# Mutating a nanobody against a PepSY domain

A glutamine on a β-strand, set among lysines and an arginine, marks the site where this nanobody meets its target, a PepSY domain-containing protein from Pseudomonadota. Every statement about binding here comes from a prediction, with structures and outcomes alike computed rather than measured.

Target sequence: MKAVLTLIALTTSLSALAAPDCTSEPKSKWMPEAKLQEKLKAEGYQIKKFKVEDSCYEIYGRDKAGKKVEIYFNPVNGDVVKSKSES

Starting nanobody: EVQLVESGGGLVKPGGSLRLSCAASGFTFSKSWMAWFRQAPGKEREFVSAIDADGNTNYVDSVKGRFTISRDNAKNSLYLQMNSLRAEDTAVYYCAAEPDETDDINTDDYWGQGTLVTVSS

The two are predicted to dock like this:
């Protein structure tokens, strides 16, 4: 019972609040925020919010098809680490 | 109640122009994300253009340089100026809105009833 309750609590508290681990590199190695923003705009994203979240760059906005997205990026290389989109 | 009412659709020859309007009510228009989508016969609805509360715009590649989205916050109105129209622009055009209520990707957008644009010789 204790292990089952712990698993249930973990599943209910998780994905909305915790940022993934995007990089172990120090911020001195991170690309400038503006560089990632420019790349995303060129790819057709509309950025509503841009945040530094733990070891990640994070956006909330819309993709090129107009779908709502929340995406976490590795700030060193700009690769997607985690992505959520509306269905 | 949120309402979006499109107008300005019609029949136009290739190379022609139309201006679509969307009258909005029931939310704080100046804080909203606003967009045009279109649906051609037999196709899924596709993104055309959007403008956010700060006036930043985005366009699908096929309309860049021909279409211009704009907003008038004093009139609670969204516009789409469509120039150099082509047969492939034939579609029902829909106004869409996201009122600025949350940063939650699970909230639904609001949609108008659509206005028909036909580009034909």
């Amino acid at each position: 019972m204790k292990a089952v309750l712990t698993l249930i609590a973990l599943t209910t508290s998780l994905s909305a609040l915790a940022a993934p681990d995007c990089t172990s590199e120090p911020k001195s190695k991170w690309m400038p925020e503006a560089k990632l923003q420019e790349k995303l705009k060129a790819e057709g994203y509309q950025i509503k919010k841009f945040k530094v979240e733990d070891s990640c760059y994070e956006i909330y906005g819309r993709d090129k098809a107009g779908k709502k997205v929340e995406i976490y990026f590795n700030p060193v290389n700009g690769d997607v680490v985690k992505s959520k989109s509306e269905s | 109640e949120v309402q979006l009412v499109e107008s300005g659709g019609g029949l136009v020859k290739p190379g022609g122009s139309l201006r679509l309007s969307c009258a909005a009510s029931g939310f704080t228009f100046s804080k909203s994300w606003m967009a045009w989508f279109r649906q051609a016969p037999g196709k899924e609805r596709e993104f055309v253009s959007a403008i956010d509360a700060d006036g930043n715009t985005n366009y699908v590649d096929s309309v860049k340089g021909r279409f211009t989205i704009s907003r008038d916050n004093a009139k609670n109105s969204l516009y789409l100026q469509m120039n150099s129209l082509r047969a492939e622009d034939t579609a029902v055009y829909y106004c869409a809105a996201e009122p600025d209520e949350t940063d939650d990707i699970n909230t639904d957008d609001y949609w108008g009833q659509g206005t028909l644009v036909t580009v034909s010789s």

Numbering is sequential along each chain and follows no antibody scheme. The glutamine is the target's Gln46, contacted at the start by the binder's Trp33 in CDR1 and by Asn56 and Asn58 in CDR2. The acidic CDR3 loop faces the target's Lys48, Lys49, Arg62 and Lys68. Each round makes one binder mutation in the current lead, the best design so far.

## Round 1: Thr57Ile

Thr57Ile ranks better than the starting design and becomes the current lead. Both side chains at this CDR2 position only graze the target's Gln46, but the backbone of the binder's Ala50 gains a hydrogen bond to that glutamine. The benefit may therefore be indirect, through how CDR2 sits.

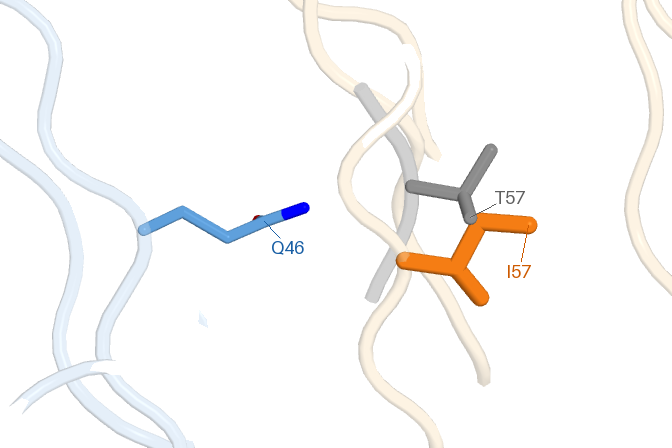
Thr57Ile beside Gln46, with the old side chain in gray, the new one in orange and the target in blue. Each close-up shows one of several predicted models, with close polar atoms joined by dashes; the description keeps to bonds found in a majority of the models.

## Round 2: Asp52Ser

Asp52Ser is predicted to bind far more weakly and is dropped. The CDR2 aspartate hardly meets the target's Gln46, and serine makes no lasting contact. However, the binder's Trp33 loses its hydrogen bond to Gln46, and framework Phe47 shifts from the target's Ala65 and Gly66 onto Gln46. Aspartate may help position these neighbors.

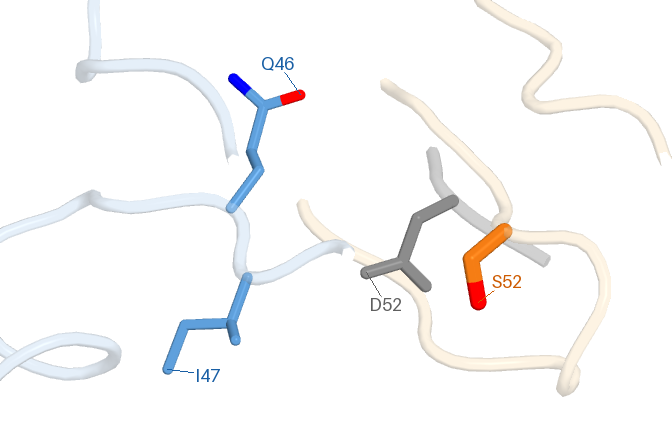
Asp52Ser with the target's Gln46 and Ile47.

## Round 3: Asn56Arg

With Asn56Arg, the modelled interaction gets weaker, so asparagine stays. The backbone hydrogen bond to the target's Gln46 survives, and the contacts do not explain the decline. Added positive charge may be unwelcome near a lysine-rich surface.

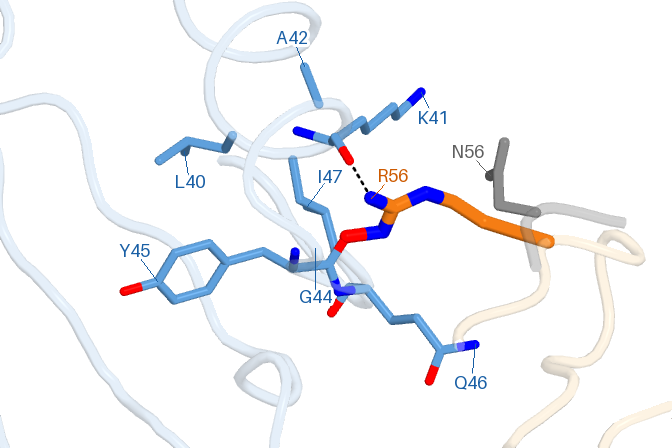
Asn56Arg with target residues including Lys41, Tyr45 and Gln46.

## Round 4: Thr107Ala

Thr107Ala is computed to be favorable and is carried forward. This CDR3 residue gives up its side-chain hydrogen bond to the target's Lys68 but keeps the backbone one. Elsewhere, the binder's Pro99 gains a backbone hydrogen bond to the target's Lys48, Asp52 settles against Gln46, and Asn58 trades Gln46 for the target's Lys64. The binder's Glu98 loses its salt bridge to Lys68. Removing threonine may allow a better overall fit that outweighs the lost bonds.

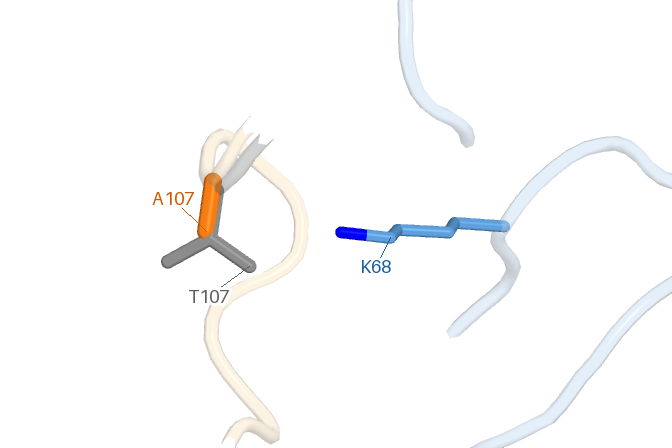
Thr107Ala next to the target's Lys68.

## Round 5: Asp109Pro

Asp109Pro ranks worse and is set aside. The CDR3 aspartate forms salt bridges with the target's Arg62 and Lys68, whereas uncharged proline has no consistent partner. The binder's Glu98 regains its bridge to Lys68, apparently without making up the difference.

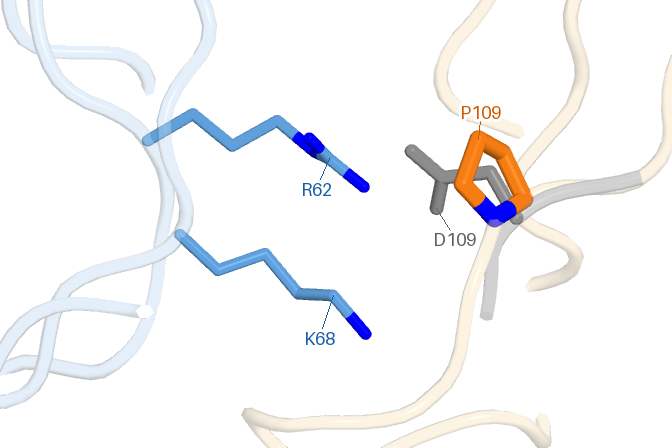
Asp109Pro with the target's Arg62 and Lys68.

## Round 6: Glu98Tyr

Glu98Tyr is predicted to be very harmful, and the current lead stands. In CDR3, glutamate pairs with the target's Lys48 and Arg62 and hydrogen-bonds to Tyr60. Tyrosine lies against Arg62 and Lys68 but makes none of those bonds, and the binder's Asp104 also loses its backbone bond to Lys68. Aromatic packing seems a poor substitute for negative charge here.

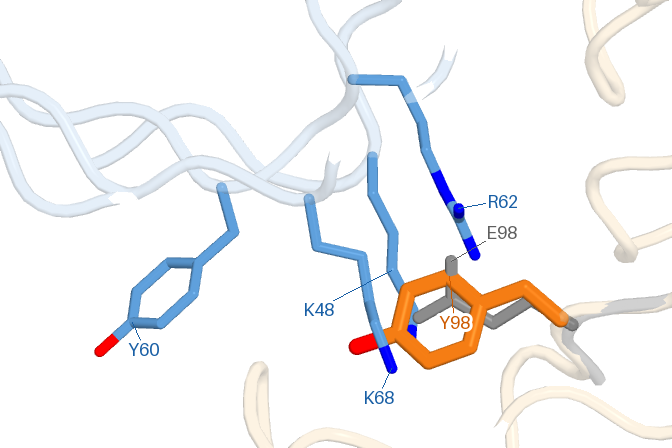
Glu98Tyr among the target's Lys48, Tyr60, Arg62 and Lys68.

## Round 7: Ala107Met

Ala107Met ranks about the same, so alanine is retained. The backbone hydrogen bond to the target's Lys68 persists, and the longer side chain finds no new partner. Since methionine is tolerated, alanine's advantage over threonine is probably not just a matter of size.

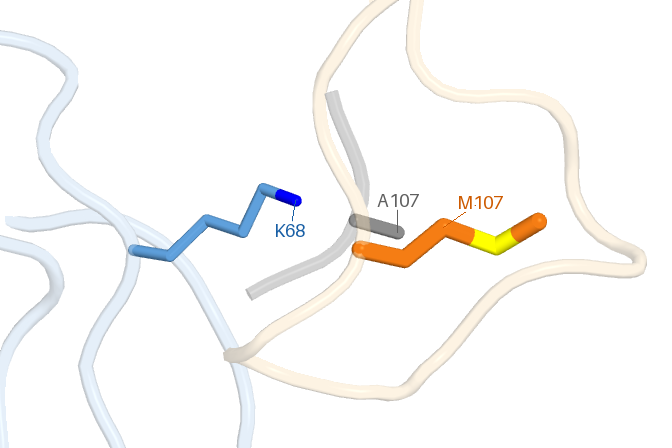
Ala107Met beside the target's Lys68.

## Round 8: Asn56Leu

Asn56Leu is predicted to bind more tightly and joins the current lead. Leucine keeps the backbone hydrogen bond to the target's Gln46 and adds packing against Lys41 and Gln46, although the binder's Asn58 stops packing against the target's Gly44. Lysine and glutamine have nonpolar carbons beneath their polar tips, and covering these plausibly explains the gain.

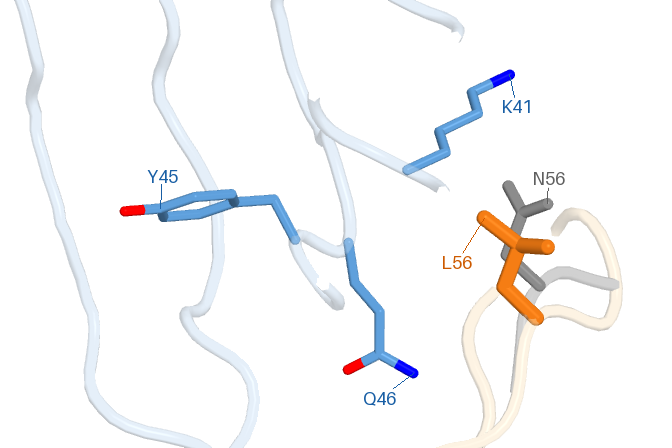
Asn56Leu with the target's Lys41, Tyr45 and Gln46.

## Round 9: Leu56Glu

Leu56Glu is computed to be unfavorable, and leucine stays. Glutamate preserves the backbone bond but loses the packing against the target's Lys41 and Gln46, and no salt bridge replaces it. A nearby lysine does not guarantee that an acid will pair with it.

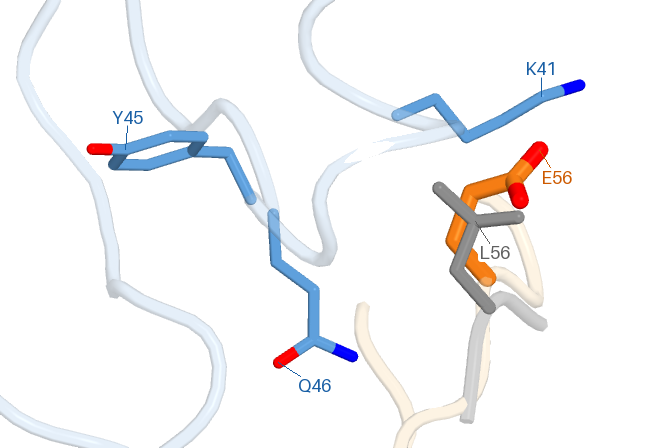
Leu56Glu with the target's Lys41, Tyr45 and Gln46.

## Round 10: Asn58Pro

Asn58Pro ranks far worse and is discarded. Asparagine hydrogen-bonds to the backbone of the target's Gly44 and rests against Lys64, while proline only leans on Gln46. The binder's Ala50 also loses its bond to Gln46. Proline cannot donate a hydrogen bond, and its ring may distort this part of CDR2.

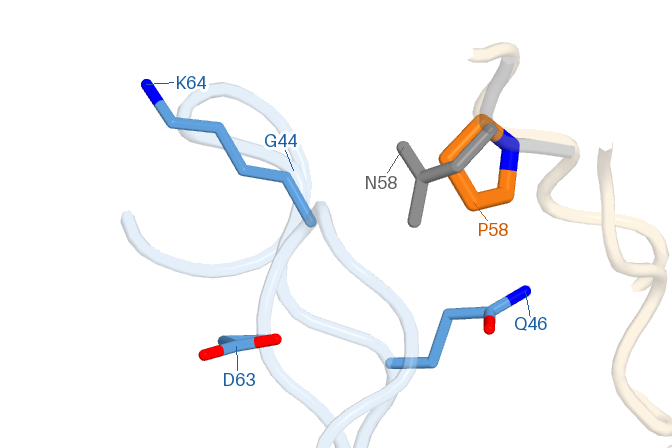
Asn58Pro among the target's Gly44, Gln46, Asp63 and Lys64.

## Round 11: Asn106Asp

Asn106Asp leaves the modelled interaction essentially unchanged and is not adopted. The CDR3 asparagine only brushes the target's Lys84, and aspartate forms a salt bridge with it. The cost of drawing both charges away from water may cancel their attraction.

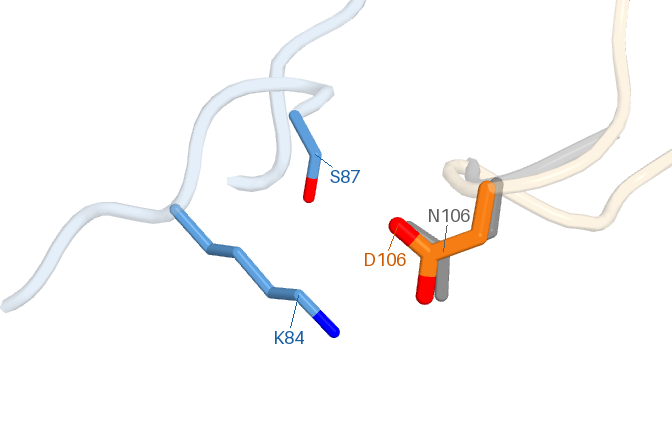
Asn106Asp with the target's Lys84 and Ser87.

## Round 12: Asp103Ile

Asp103Ile is predicted to be harmless but no improvement, so aspartate remains. This CDR3 position loses its salt bridge to the target's Lys49, and isoleucine only skims Lys48 and Tyr60. Meanwhile, the binder's Ile105 gains contact with the target's Glu86. Either the bridge contributes little or the new packing offsets its loss.

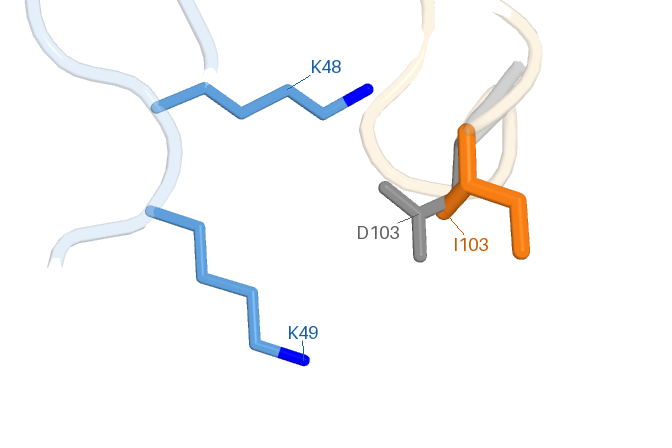
Asp103Ile with the target's Lys48 and Lys49.

## Round 13: Ala107Gly

Ala107Gly ranks level with the current lead, which keeps alanine. Once again, the backbone bond to the target's Lys68 holds. With glycine, alanine and methionine all comparable, threonine's drawback may lie in its hydroxyl group or its branching close to the backbone.

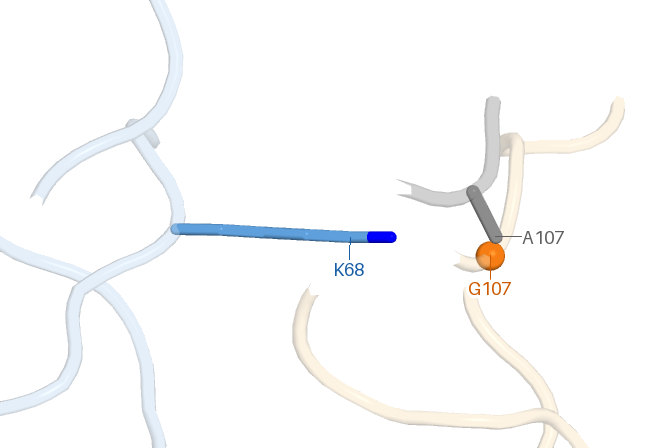
Ala107Gly beside the target's Lys68.

## Round 14: Asp109Tyr

With Asp109Tyr, the modelled interaction gets much weaker, and the mutation is rejected. Tyrosine hydrogen-bonds to the backbone of the target's Gly66 and lies along Lys68, but the salt bridges from this position to Arg62 and Lys68 disappear. As with proline, lost charge is the likely problem. The binder's Ala50 also loses its bond to the target's Gln46, which may deepen the decline.

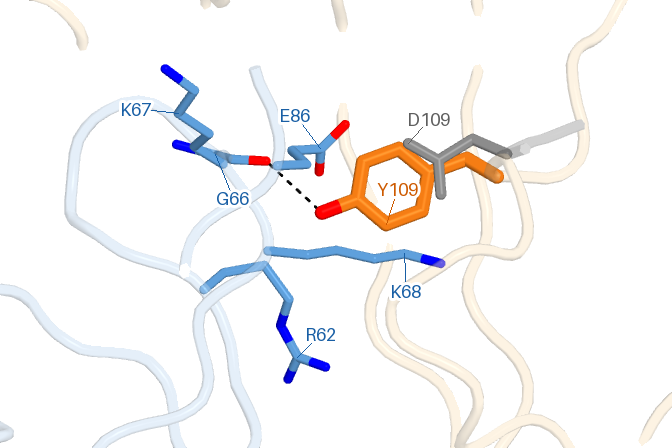
Asp109Tyr with target residues including Arg62, Gly66 and Lys68.

## Round 15: Asn58His

Asn58His is computed to be strongly unfavorable and is not kept. Histidine stays against the target's Lys64 and hydrogen-bonds to its backbone, giving up the bond to Gly44. This suggests that where a hydrogen bond anchors the loop matters more than simply having one.

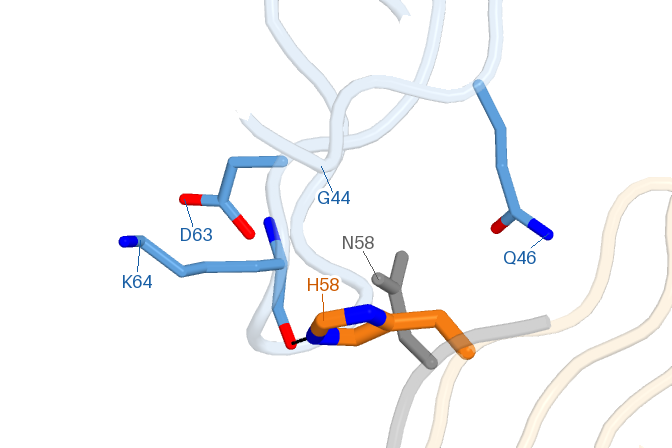
Asn58His among the target's Gly44, Gln46, Asp63 and Lys64.

## Round 16: Trp33Lys

Trp33Lys ranks far worse, leaving the current lead in place. The CDR1 tryptophan hydrogen-bonds to the target's Gln46 and spreads across Gln46, Arg62 and Gly66. The lysine variant cannot be placed reliably on the target, so its contacts are unknown. Losing the broad ring and bringing positive charge toward Arg62 could both contribute.

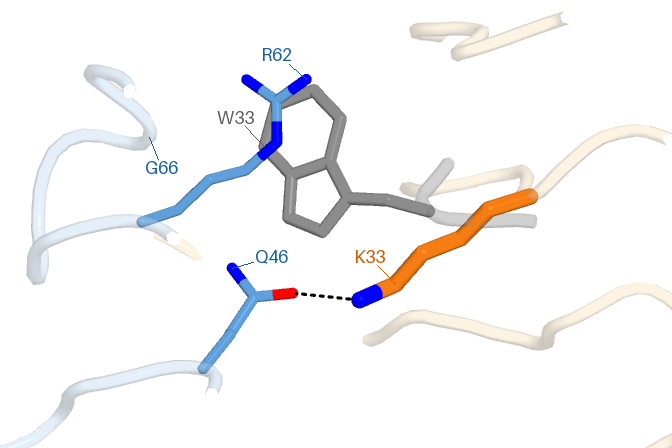
Trp33Lys with the target's Gln46, Arg62 and Gly66.

## Round 17: Thr102Leu

Thr102Leu is computed to be neutral, and threonine is retained. Both residues hydrogen-bond to the target's Lys48 through the CDR3 backbone, which probably explains why swapping a polar side chain for a nonpolar one matters so little.

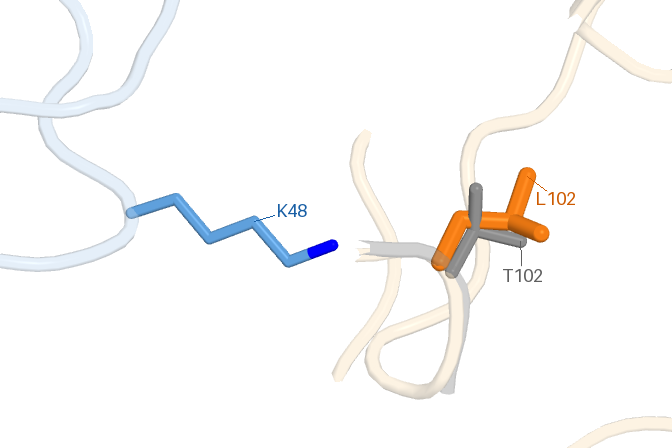
Thr102Leu next to the target's Lys48.

## Round 18: Asn58Trp

Asn58Trp is predicted to bind much more weakly and is dropped. Tryptophan presses against the target's Gln46, abandoning Gly44 and Lys64, while the binder's Ala50 loses its hydrogen bond to Gln46 and Asp52 its packing there. The bulky ring may displace its neighbors, but the loss it shares with proline and histidine is the bond to Gly44.

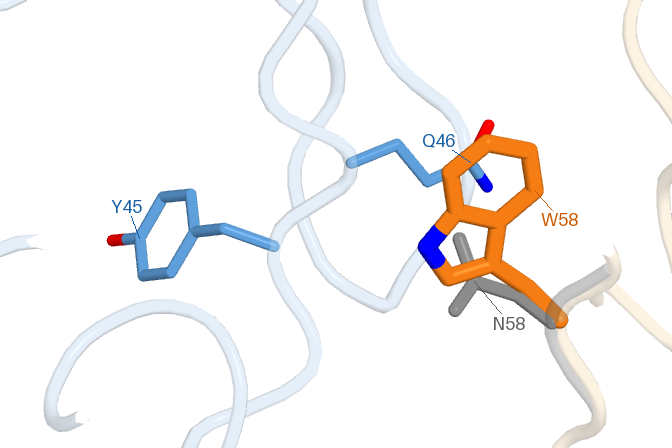
Asn58Trp with the target's Tyr45 and Gln46, the old binder superimposed on the new pose.

## Round 19: Asp52Asn

Asp52Asn is predicted to be harmful, so aspartate stays. Where aspartate rests on the target's Gln46, asparagine hydrogen-bonds to the backbone of Ile47 and contacts Lys48. As with serine, the binder's Trp33 loses its hydrogen bond to Gln46, and Phe47 leaves the target's Ala65. Because asparagine is nearly the same shape as aspartate, the charged carboxylate may be what maintains the arrangement.

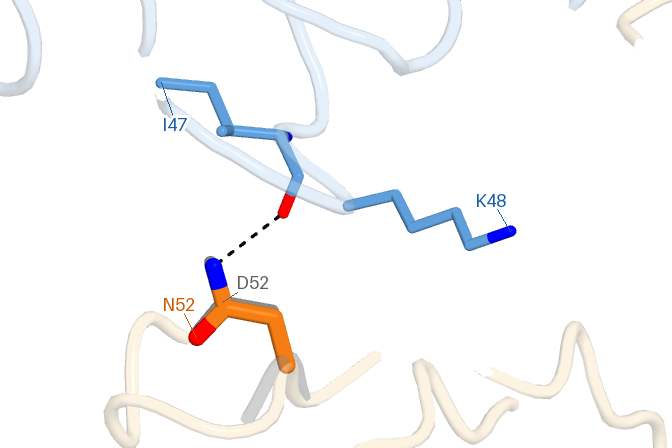
Asp52Asn with the target's Ile47 and Lys48, the old binder superimposed on the new pose.

## The final design: Asn56Leu, Thr57Ile and Thr107Ala

The best design is the lead from round 8, which carries Asn56Leu, Thr57Ile and Thr107Ala. It ranks far better than the start, and its interface is predicted with confidence.

Final nanobody: EVQLVESGGGLVKPGGSLRLSCAASGFTFSKSWMAWFRQAPGKEREFVSAIDADGLINYVDSVKGRFTISRDNAKNSLYLQMNSLRAEDTAVYYCAAEPDETDDINADDYWGQGTLVTVSS

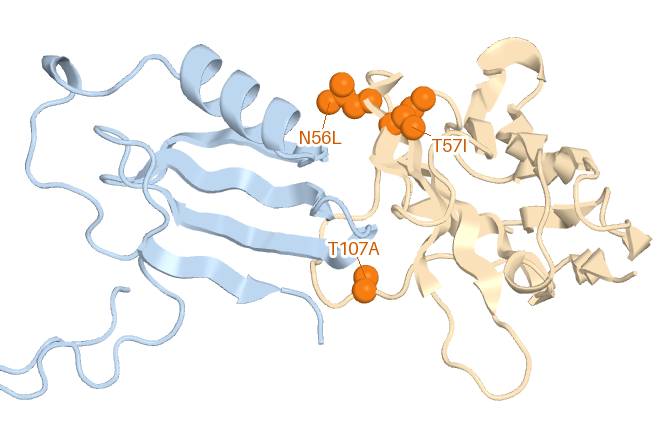
The whole final complex, with the target in pale blue, the binder in pale orange and the side chains that differ from the start as orange spheres.

## What this target wants from a binder

Around the target's Gln46, the predictions favor a closely fitted group of binder residues: a broad tryptophan ring at 33, aspartate at 52, and asparagine at 58 to reach the backbone of the target's Gly44. Nonpolar leucine is preferred at 56, where it covers the target's Lys41 and Gln46. Isoleucine outranks threonine at 57, probably for indirect reasons.

In CDR3, the predictions favor acids at 98 and 109, facing the target's Lys48, Arg62 and Lys68. Salt bridges from 103 and 106 appear optional. Positions 102 and 107 bond through their backbones and tolerate different side chains, although threonine is disfavored at 107. The binder's Phe47 and Ile105 supply further packing, but their preferences are untested.

The changes to avoid, according to these predictions, are removing the acids at 52, 98 or 109, replacing Trp33 or Asn58, and putting a charged residue at 56. A new contact is no assurance of a better rank, so each mutation is best judged by what it displaces as well as by what it adds.